Side-chain substitutions in a minibinder against an anti-sigma factor antagonist

Target, an anti-sigma factor antagonist from Rhodobacterales: MMQATETADGVLVLTVTAERIDAASAVHFKDGFRDATAAHGGRVVMDLAPVSFMDSSGLGAMVAALKSLGGRKLEICGLAPAVDKVFRLTRMDKVFIVHEQLDRALTQDGPEGADAA

Starting binder, 65 residues: MSKEEMFEEVMKRLEKALSRVLKALREGKPVEEPAKEAQKYIRLMLEIHYGEKPEDEEEFKKFFQ

This is the structural model for those sequences.
């Protein structure tokens, strides 16, 4: 459901390979996130560019994923317009560090460079 | 109620509020009320996750009334 790649700078990049994060896949998403991040203590950036749909279970799974990071914030990029709108309406954009795209996230130094969008 | 139990209960409520936001958007209806409800549960979740337990457990329990 997701591919994990570590950059030379030690950033874990998680690319979601599914088009949907919904009730059918939310548990699989949460388990995959936990497994991928379990041994990684640095920055985690999730690339959502392939994802075109989330229902309430998918949105909830994104928030629940924070449990796997302890005190670290989750950085995300590639929000589809419909998903981005929901994030802004509900202030979920304050939960995550939102970058417009992956290369922007990887060229910025940590969370400061992507103040909530 | 443990921190884990509080987090899970807030997440259940958040999912319901998010569902109402999504439904309102699909139907072209006002989103203000369900969006504010979702924001409330987001704030509570953040307090539980980053700040341990809510300082006022009685006020926390009101959400589950």

The site is a largely helical surface of the target. Leu59, Val63, Leu66, Leu89, Thr90, Met92 and Val95 form a mostly nonpolar patch, bordered by Asp55, Ser56 and Ser57 and by a loop from Gly70 to Lys73. The binder lays two helices across it. All structures and changes in binding here are computed predictions, not laboratory observations. Each trial alters the working design, the best variant so far, and is judged against it.

Q: Binder Leu25, on helix 1, rests against target Leu89. What does L25K do?

A: It is predicted to impair binding, so the starting design stays. The binder adopts a different pose, with Lys25 hydrogen bonding to target Ser56. A positive charge may be unwelcome beside the nonpolar Leu89.

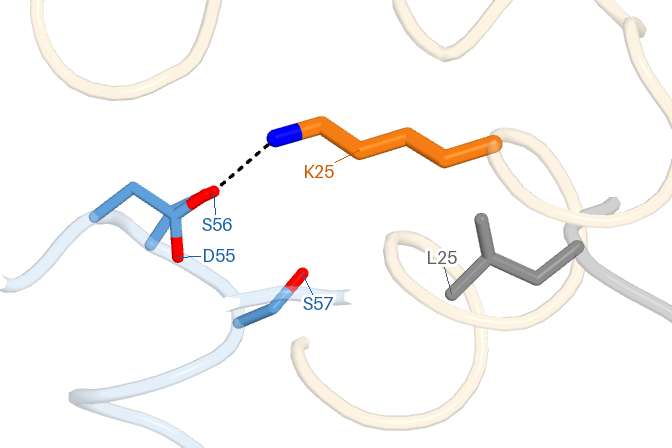
L25K, with the old binder laid onto the new pose, the old side chain gray, the new one orange, and target Asp55, Ser56 and Ser57 blue. Each close-up shows one of several predicted models, with close polar atoms joined by dashes; only those that persist from model to model count as bonds in the text.

Q: Binder Leu46, on helix 2, touches target Val95. How does L46K fare?

A: The modelled interface improves, and L46K enters the working design. Lys46 still touches Val95, and binder Leu18 gains target Met92, although binder His49 loses a hydrogen bond to the Gly70 backbone. Lysine's carbon chain probably preserves the packing while its charged tip reaches water.

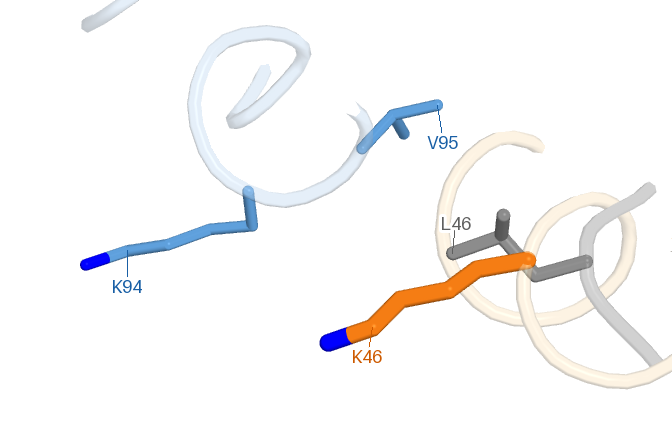
L46K beside target Lys94 and Val95.

Q: Binder Met45, on helix 2, lies against target Val63 and Val95. What follows from M45F?

A: The substitution is predicted to be harmless, but brings no clear gain and is set aside. Phe45 keeps Val63 and exchanges Val95 for Leu66. Binder His49 regains its bond to Gly70, while binder Glu8 loses a salt bridge to target Lys67. These changes may roughly cancel.

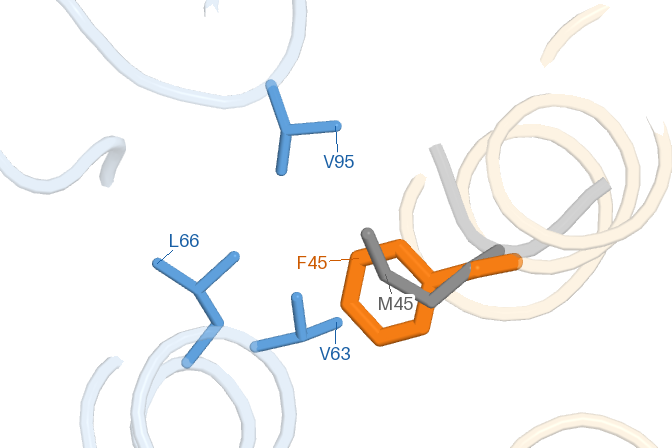
M45F among target Val63, Leu66 and Val95.

Q: Binder Ala38, on helix 2, sits against target Thr90. What happens with A38L?

A: The modelled interface deteriorates sharply, and alanine stays. Leu38 still meets Thr90, but despite new hydrogen bonds elsewhere, binder Leu14, Leu18 and Leu22 lose target Val63, Met92 and Leu59, respectively. The larger side chain probably acts as a wedge, disturbing the packing of helix 1.

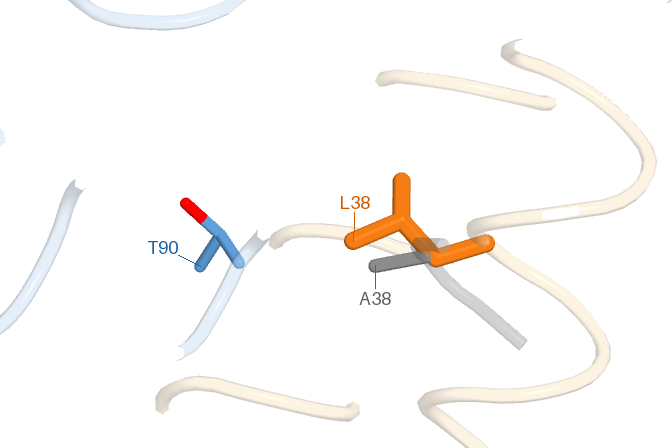
A38L next to target Thr90.

Q: On helix 1, binder Leu18 contacts target Ser56, Leu59, Thr90 and Met92, and Leu25 contacts Leu89. What do L18K and L25P do together?

A: By the model, this variant is far less likely to bind, and it is dropped. It cannot be placed reliably on the target, so its contacts are unknown. Burying a charge and putting proline in a helix are both plausible causes.

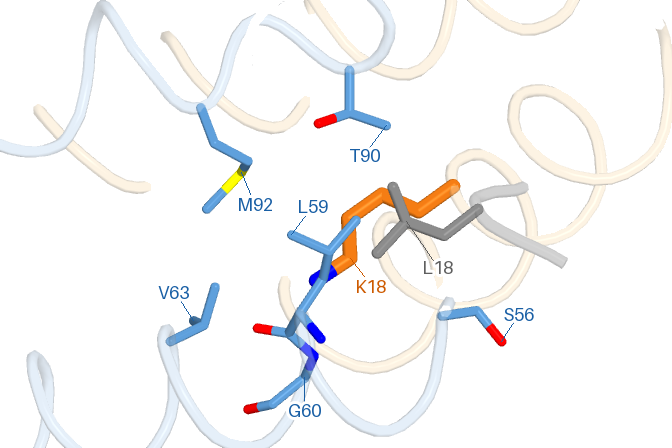
L18K with target Ser56, Leu59, Thr90 and Met92.

Q: Binder Glu15, on helix 1, only grazes target Ser56 and Gly60. What is the effect of E15G?

A: Predicted binding is about the same, and Glu15 stays. Gly15 just brushes Ser56. Some packing is lost elsewhere, while binder His49 gains a hydrogen bond to the target's Arg72 backbone. The glutamate seems to contribute little here.

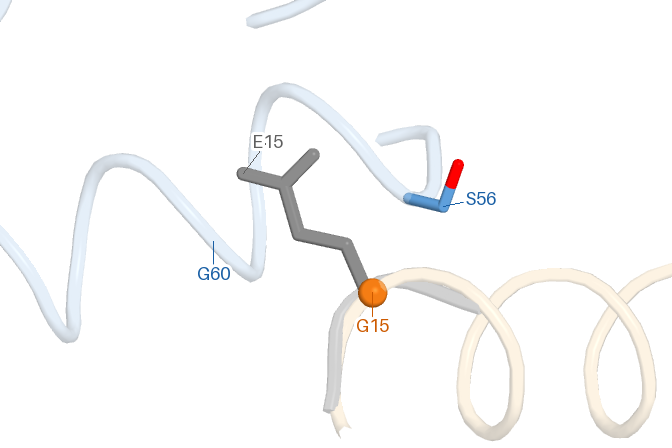
E15G near target Ser56 and Gly60.

Q: Binder Leu18 touches target Ser56, Leu59, Thr90 and Met92. Binder Tyr50, on helix 2, touches Gly71 and Lys73 and hydrogen bonds to the Val95 backbone. How do L18V and Y50L fare?

A: The pair is far inferior by the score and is discarded. Val18 reaches only Ser56 and Leu59, and Leu50 has no lasting contact with the target. The shorter reach of valine and the loss of tyrosine's ring and hydroxyl could each matter.

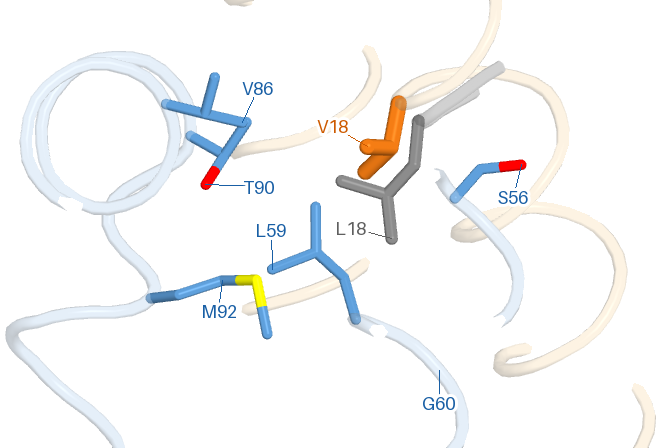
L18V with target Ser56, Leu59, Thr90 and Met92.

Q: Binder His49, on helix 2, leans on target Leu66. What does H49Q change?

A: The modelled interface holds about level, so histidine remains. Gln49 hydrogen bonds to the backbone of target Leu66 and Gly70, and binder Glu15 picks up Ser56 and Ser57. New hydrogen bonds may yield little because they replace bonds to water.

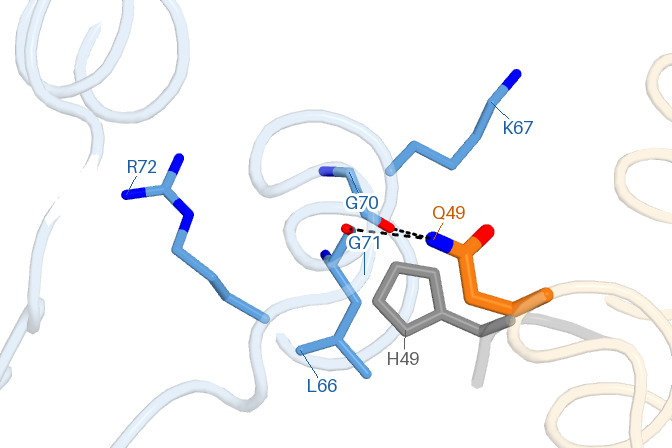
H49Q beside target Leu66, Lys67 and Gly70 to Arg72.

Q: Binder Ser19, on helix 1, makes only glancing contact with target Ser56. What comes of S19D?

A: It is predicted to be harmless, without earning a place in the working design. Asp19 is just as marginal a neighbor of Ser56, and probably keeps its charge in solvent.

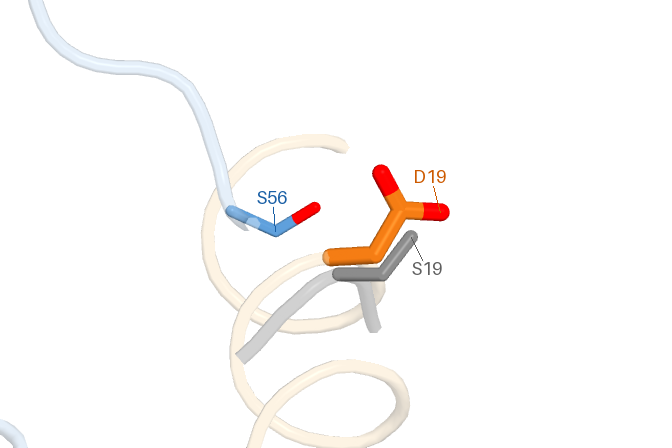
S19D near target Ser56.

Q: Binder Leu25 still rests on target Leu89. How does L25Q compare?

A: The two designs are about equal by the score, and leucine is retained. Gln25 only skims target Lys85, Val86 and Leu89. Close packing here thus looks dispensable, suggesting that the trouble with L25K comes from lysine itself, perhaps its charge.

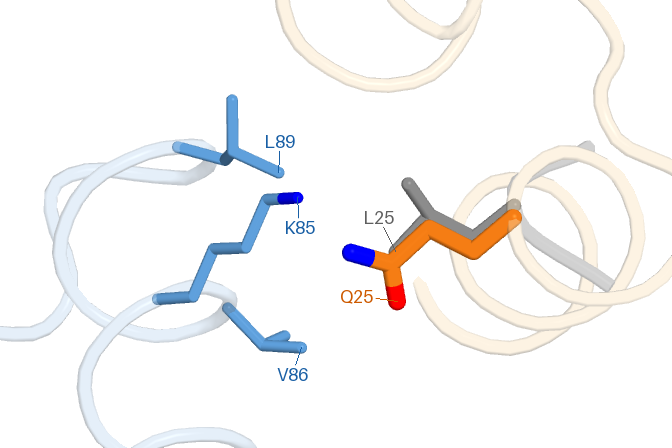
L25Q with target Lys85, Val86 and Leu89.

Q: Binder Leu22, on helix 1, contacts target Asp55, Ser56, Leu59 and Val86. Binder Gln39, on helix 2, hydrogen bonds to the Leu89 backbone and touches Thr90 and Arg91. What do L22W and Q39D do?

A: They are predicted to impair binding severely and are not kept. No dependable bound arrangement emerges. Tryptophan may be too bulky, and aspartate cannot donate glutamine's hydrogen bond, but the trial does not separate these effects.

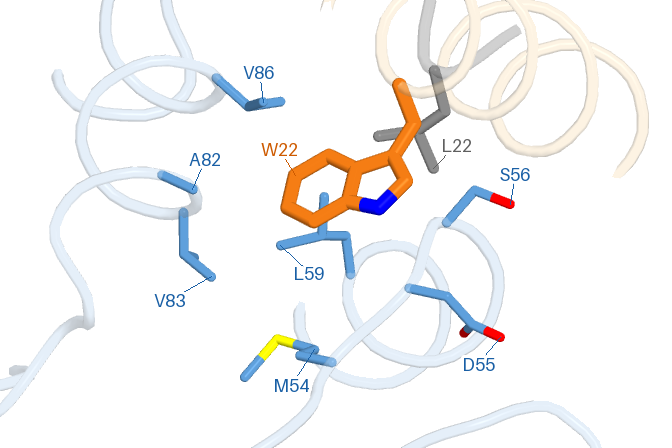
L22W with target Asp55, Ser56, Leu59 and Val86.

Q: With binder Leu22 and Gln39 making those same contacts, what results from L22E and Q39A?

A: This pair is predicted to be harmful and is left behind. Glu22 touches Asp55 and Ser56 and bonds to the Ser56 backbone, but loses Leu59 and Val86. Ala39 keeps Thr90 and Arg91 without the bond to Leu89. Lost packing, a like charge near Asp55 or the missing bond could be responsible.

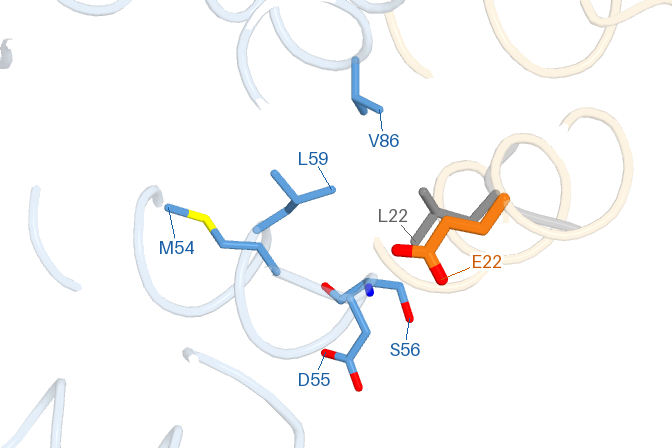
L22E with target Asp55, Ser56, Leu59 and Val86.

Q: Binder Ala38 presents its methyl group to target Thr90. What does A38Q do?

A: Binding becomes much less likely, by the model, and Ala38 stays. Gln38 touches Thr90 and bonds to its backbone, but binder Gln39 loses its bond to Leu89, and binder Phe7 and Leu22 lose Ala64 and Leu59. Since both leucine and glutamine fare badly, size is the likely limit.

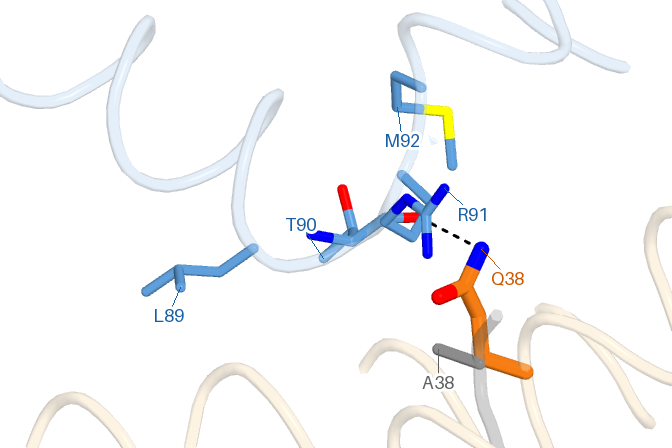
A38Q beside target Leu89, Thr90, Arg91 and Met92.

Q: Binder Glu9, on helix 1, has no persistent target contact, while Met45 touches target Val63 and Val95. What happens when E9K accompanies M45F?

A: The variant is superior by the score, and both substitutions join the working design. Phe45 meets Val63 and Leu66, binder His49 gains Lys67 and Gly70, and Lys9 stays off the target. M45F alone is neutral, so the gain seems to need Lys9, by itself or in combination. The contacts do not explain how it helps.

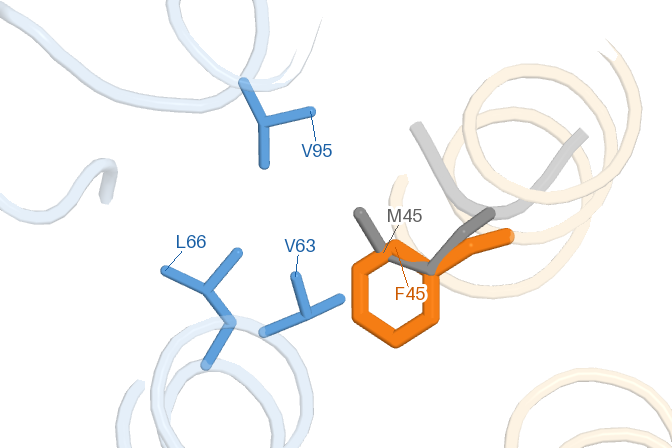
M45F with target Val63, Leu66 and Val95.

Q: Binder Leu18 nestles among target Ser56, Leu59, Thr90 and Met92. How does L18Y fare?

A: The modelled interface deteriorates, so leucine stays. Tyr18 keeps Ser56 and Leu59 but trades Thr90 and Met92 for Asp55 and Val86. Binder Met11, Leu14 and Leu22 lose Ala64, Val63 and Ser56, respectively. The ring probably fits this space less well and unsettles its neighbors.

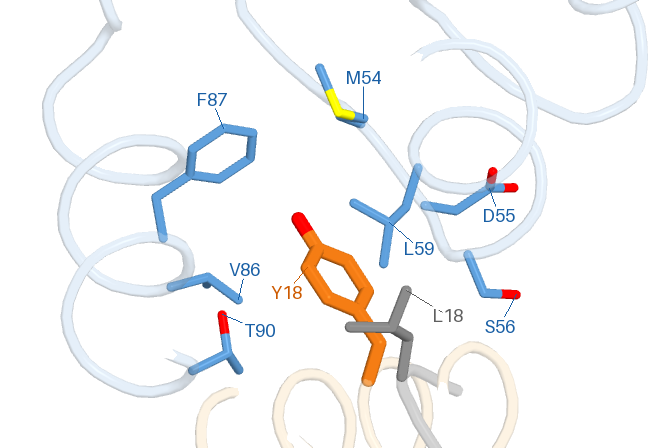
L18Y with target Asp55, Ser56, Leu59, Val86 and Thr90.

Q: Binder Ala35, on helix 2, scarcely reaches target Leu89 and Thr90. What is the effect of A35M?

A: It is predicted to improve binding and is carried forward. Met35 lies against Leu89, which binder Val31 no longer touches, and binder Phe45 gains Val95. A long, flexible, nonpolar side chain likely fills space that alanine leaves open.

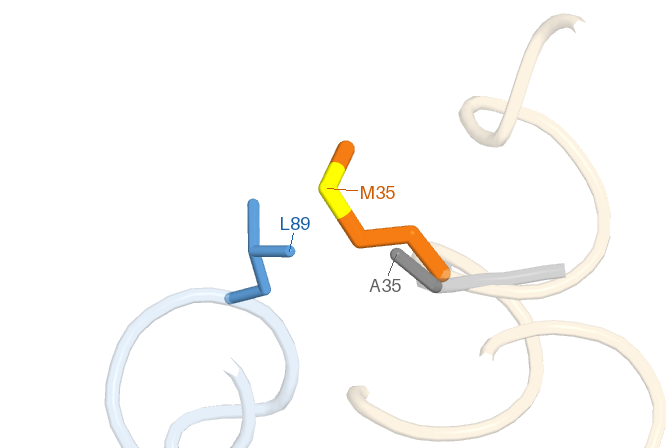
A35M next to target Leu89.

Q: Binder Leu22 contacts target Asp55, Ser56, Leu59 and Val86, while Gln39 bonds to the Leu89 backbone and touches Thr90 and Arg91. What do L22K and Q39V do?

A: They are predicted to be very harmful, and neither is kept. Lys22 only brushes Asp55 and Ser56, and Val39 retains Thr90 and Arg91 but not the hydrogen bond. Again, either the lost nonpolar packing or the lost bond could account for the result.

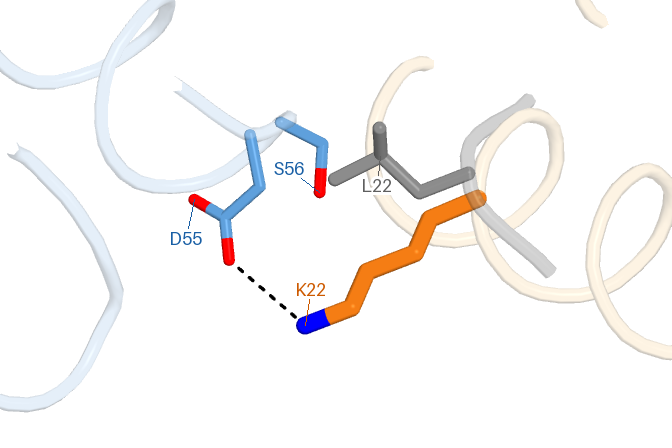
L22K, with the old binder laid onto the new pose, near target Asp55 and Ser56.

The best design overall carries E9K, A35M, M45F and L46K. It is far superior to the start by the score, and its interface is predicted with confidence.

Final binder: MSKEEMFEKVMKRLEKALSRVLKALREGKPVEEPMKEAQKYIRLFKEIHYGEKPEDEEEFKKFFQ

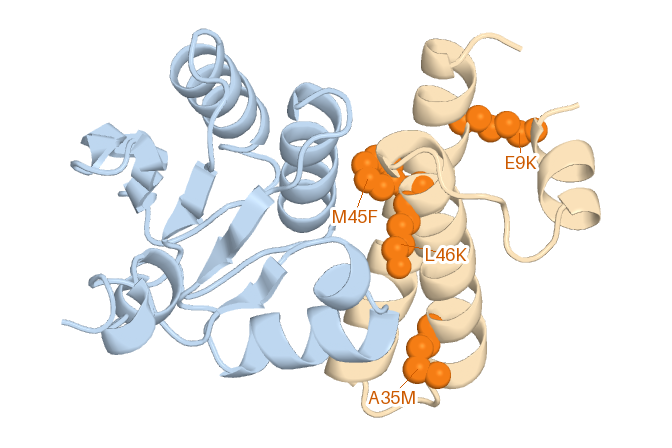
The whole final complex, with the target pale blue, the binder pale orange and the side chains that differ from the start as orange spheres.

The predictions favor a binder that covers the target's nonpolar patch with well-fitted hydrophobic side chains. On helix 1, Met11 and Leu14 cover target Val63, while Leu18 and Leu22 cover Leu59. Leucine fares best at both 18 and 22, although only L18Y tests either position alone. On helix 2, the model prefers methionine at 35 against target Leu89, a small alanine at 38 against Thr90, and lysine at 46 beside Val95. Position 45 accepts methionine or phenylalanine, the latter favored together with Lys9.

Binder Gln39 and Tyr50 hydrogen bond to the target backbone and seem worth keeping, though the evidence comes from paired substitutions. Positions 15, 19 and 49 tolerate the changes tried, and 25 accepts glutamine. The predictions argue against bulk at 38, tyrosine at 18 and lysine at 25 and, less certainly, against charges at 18 or 22, tryptophan at 22 and proline within helix 1.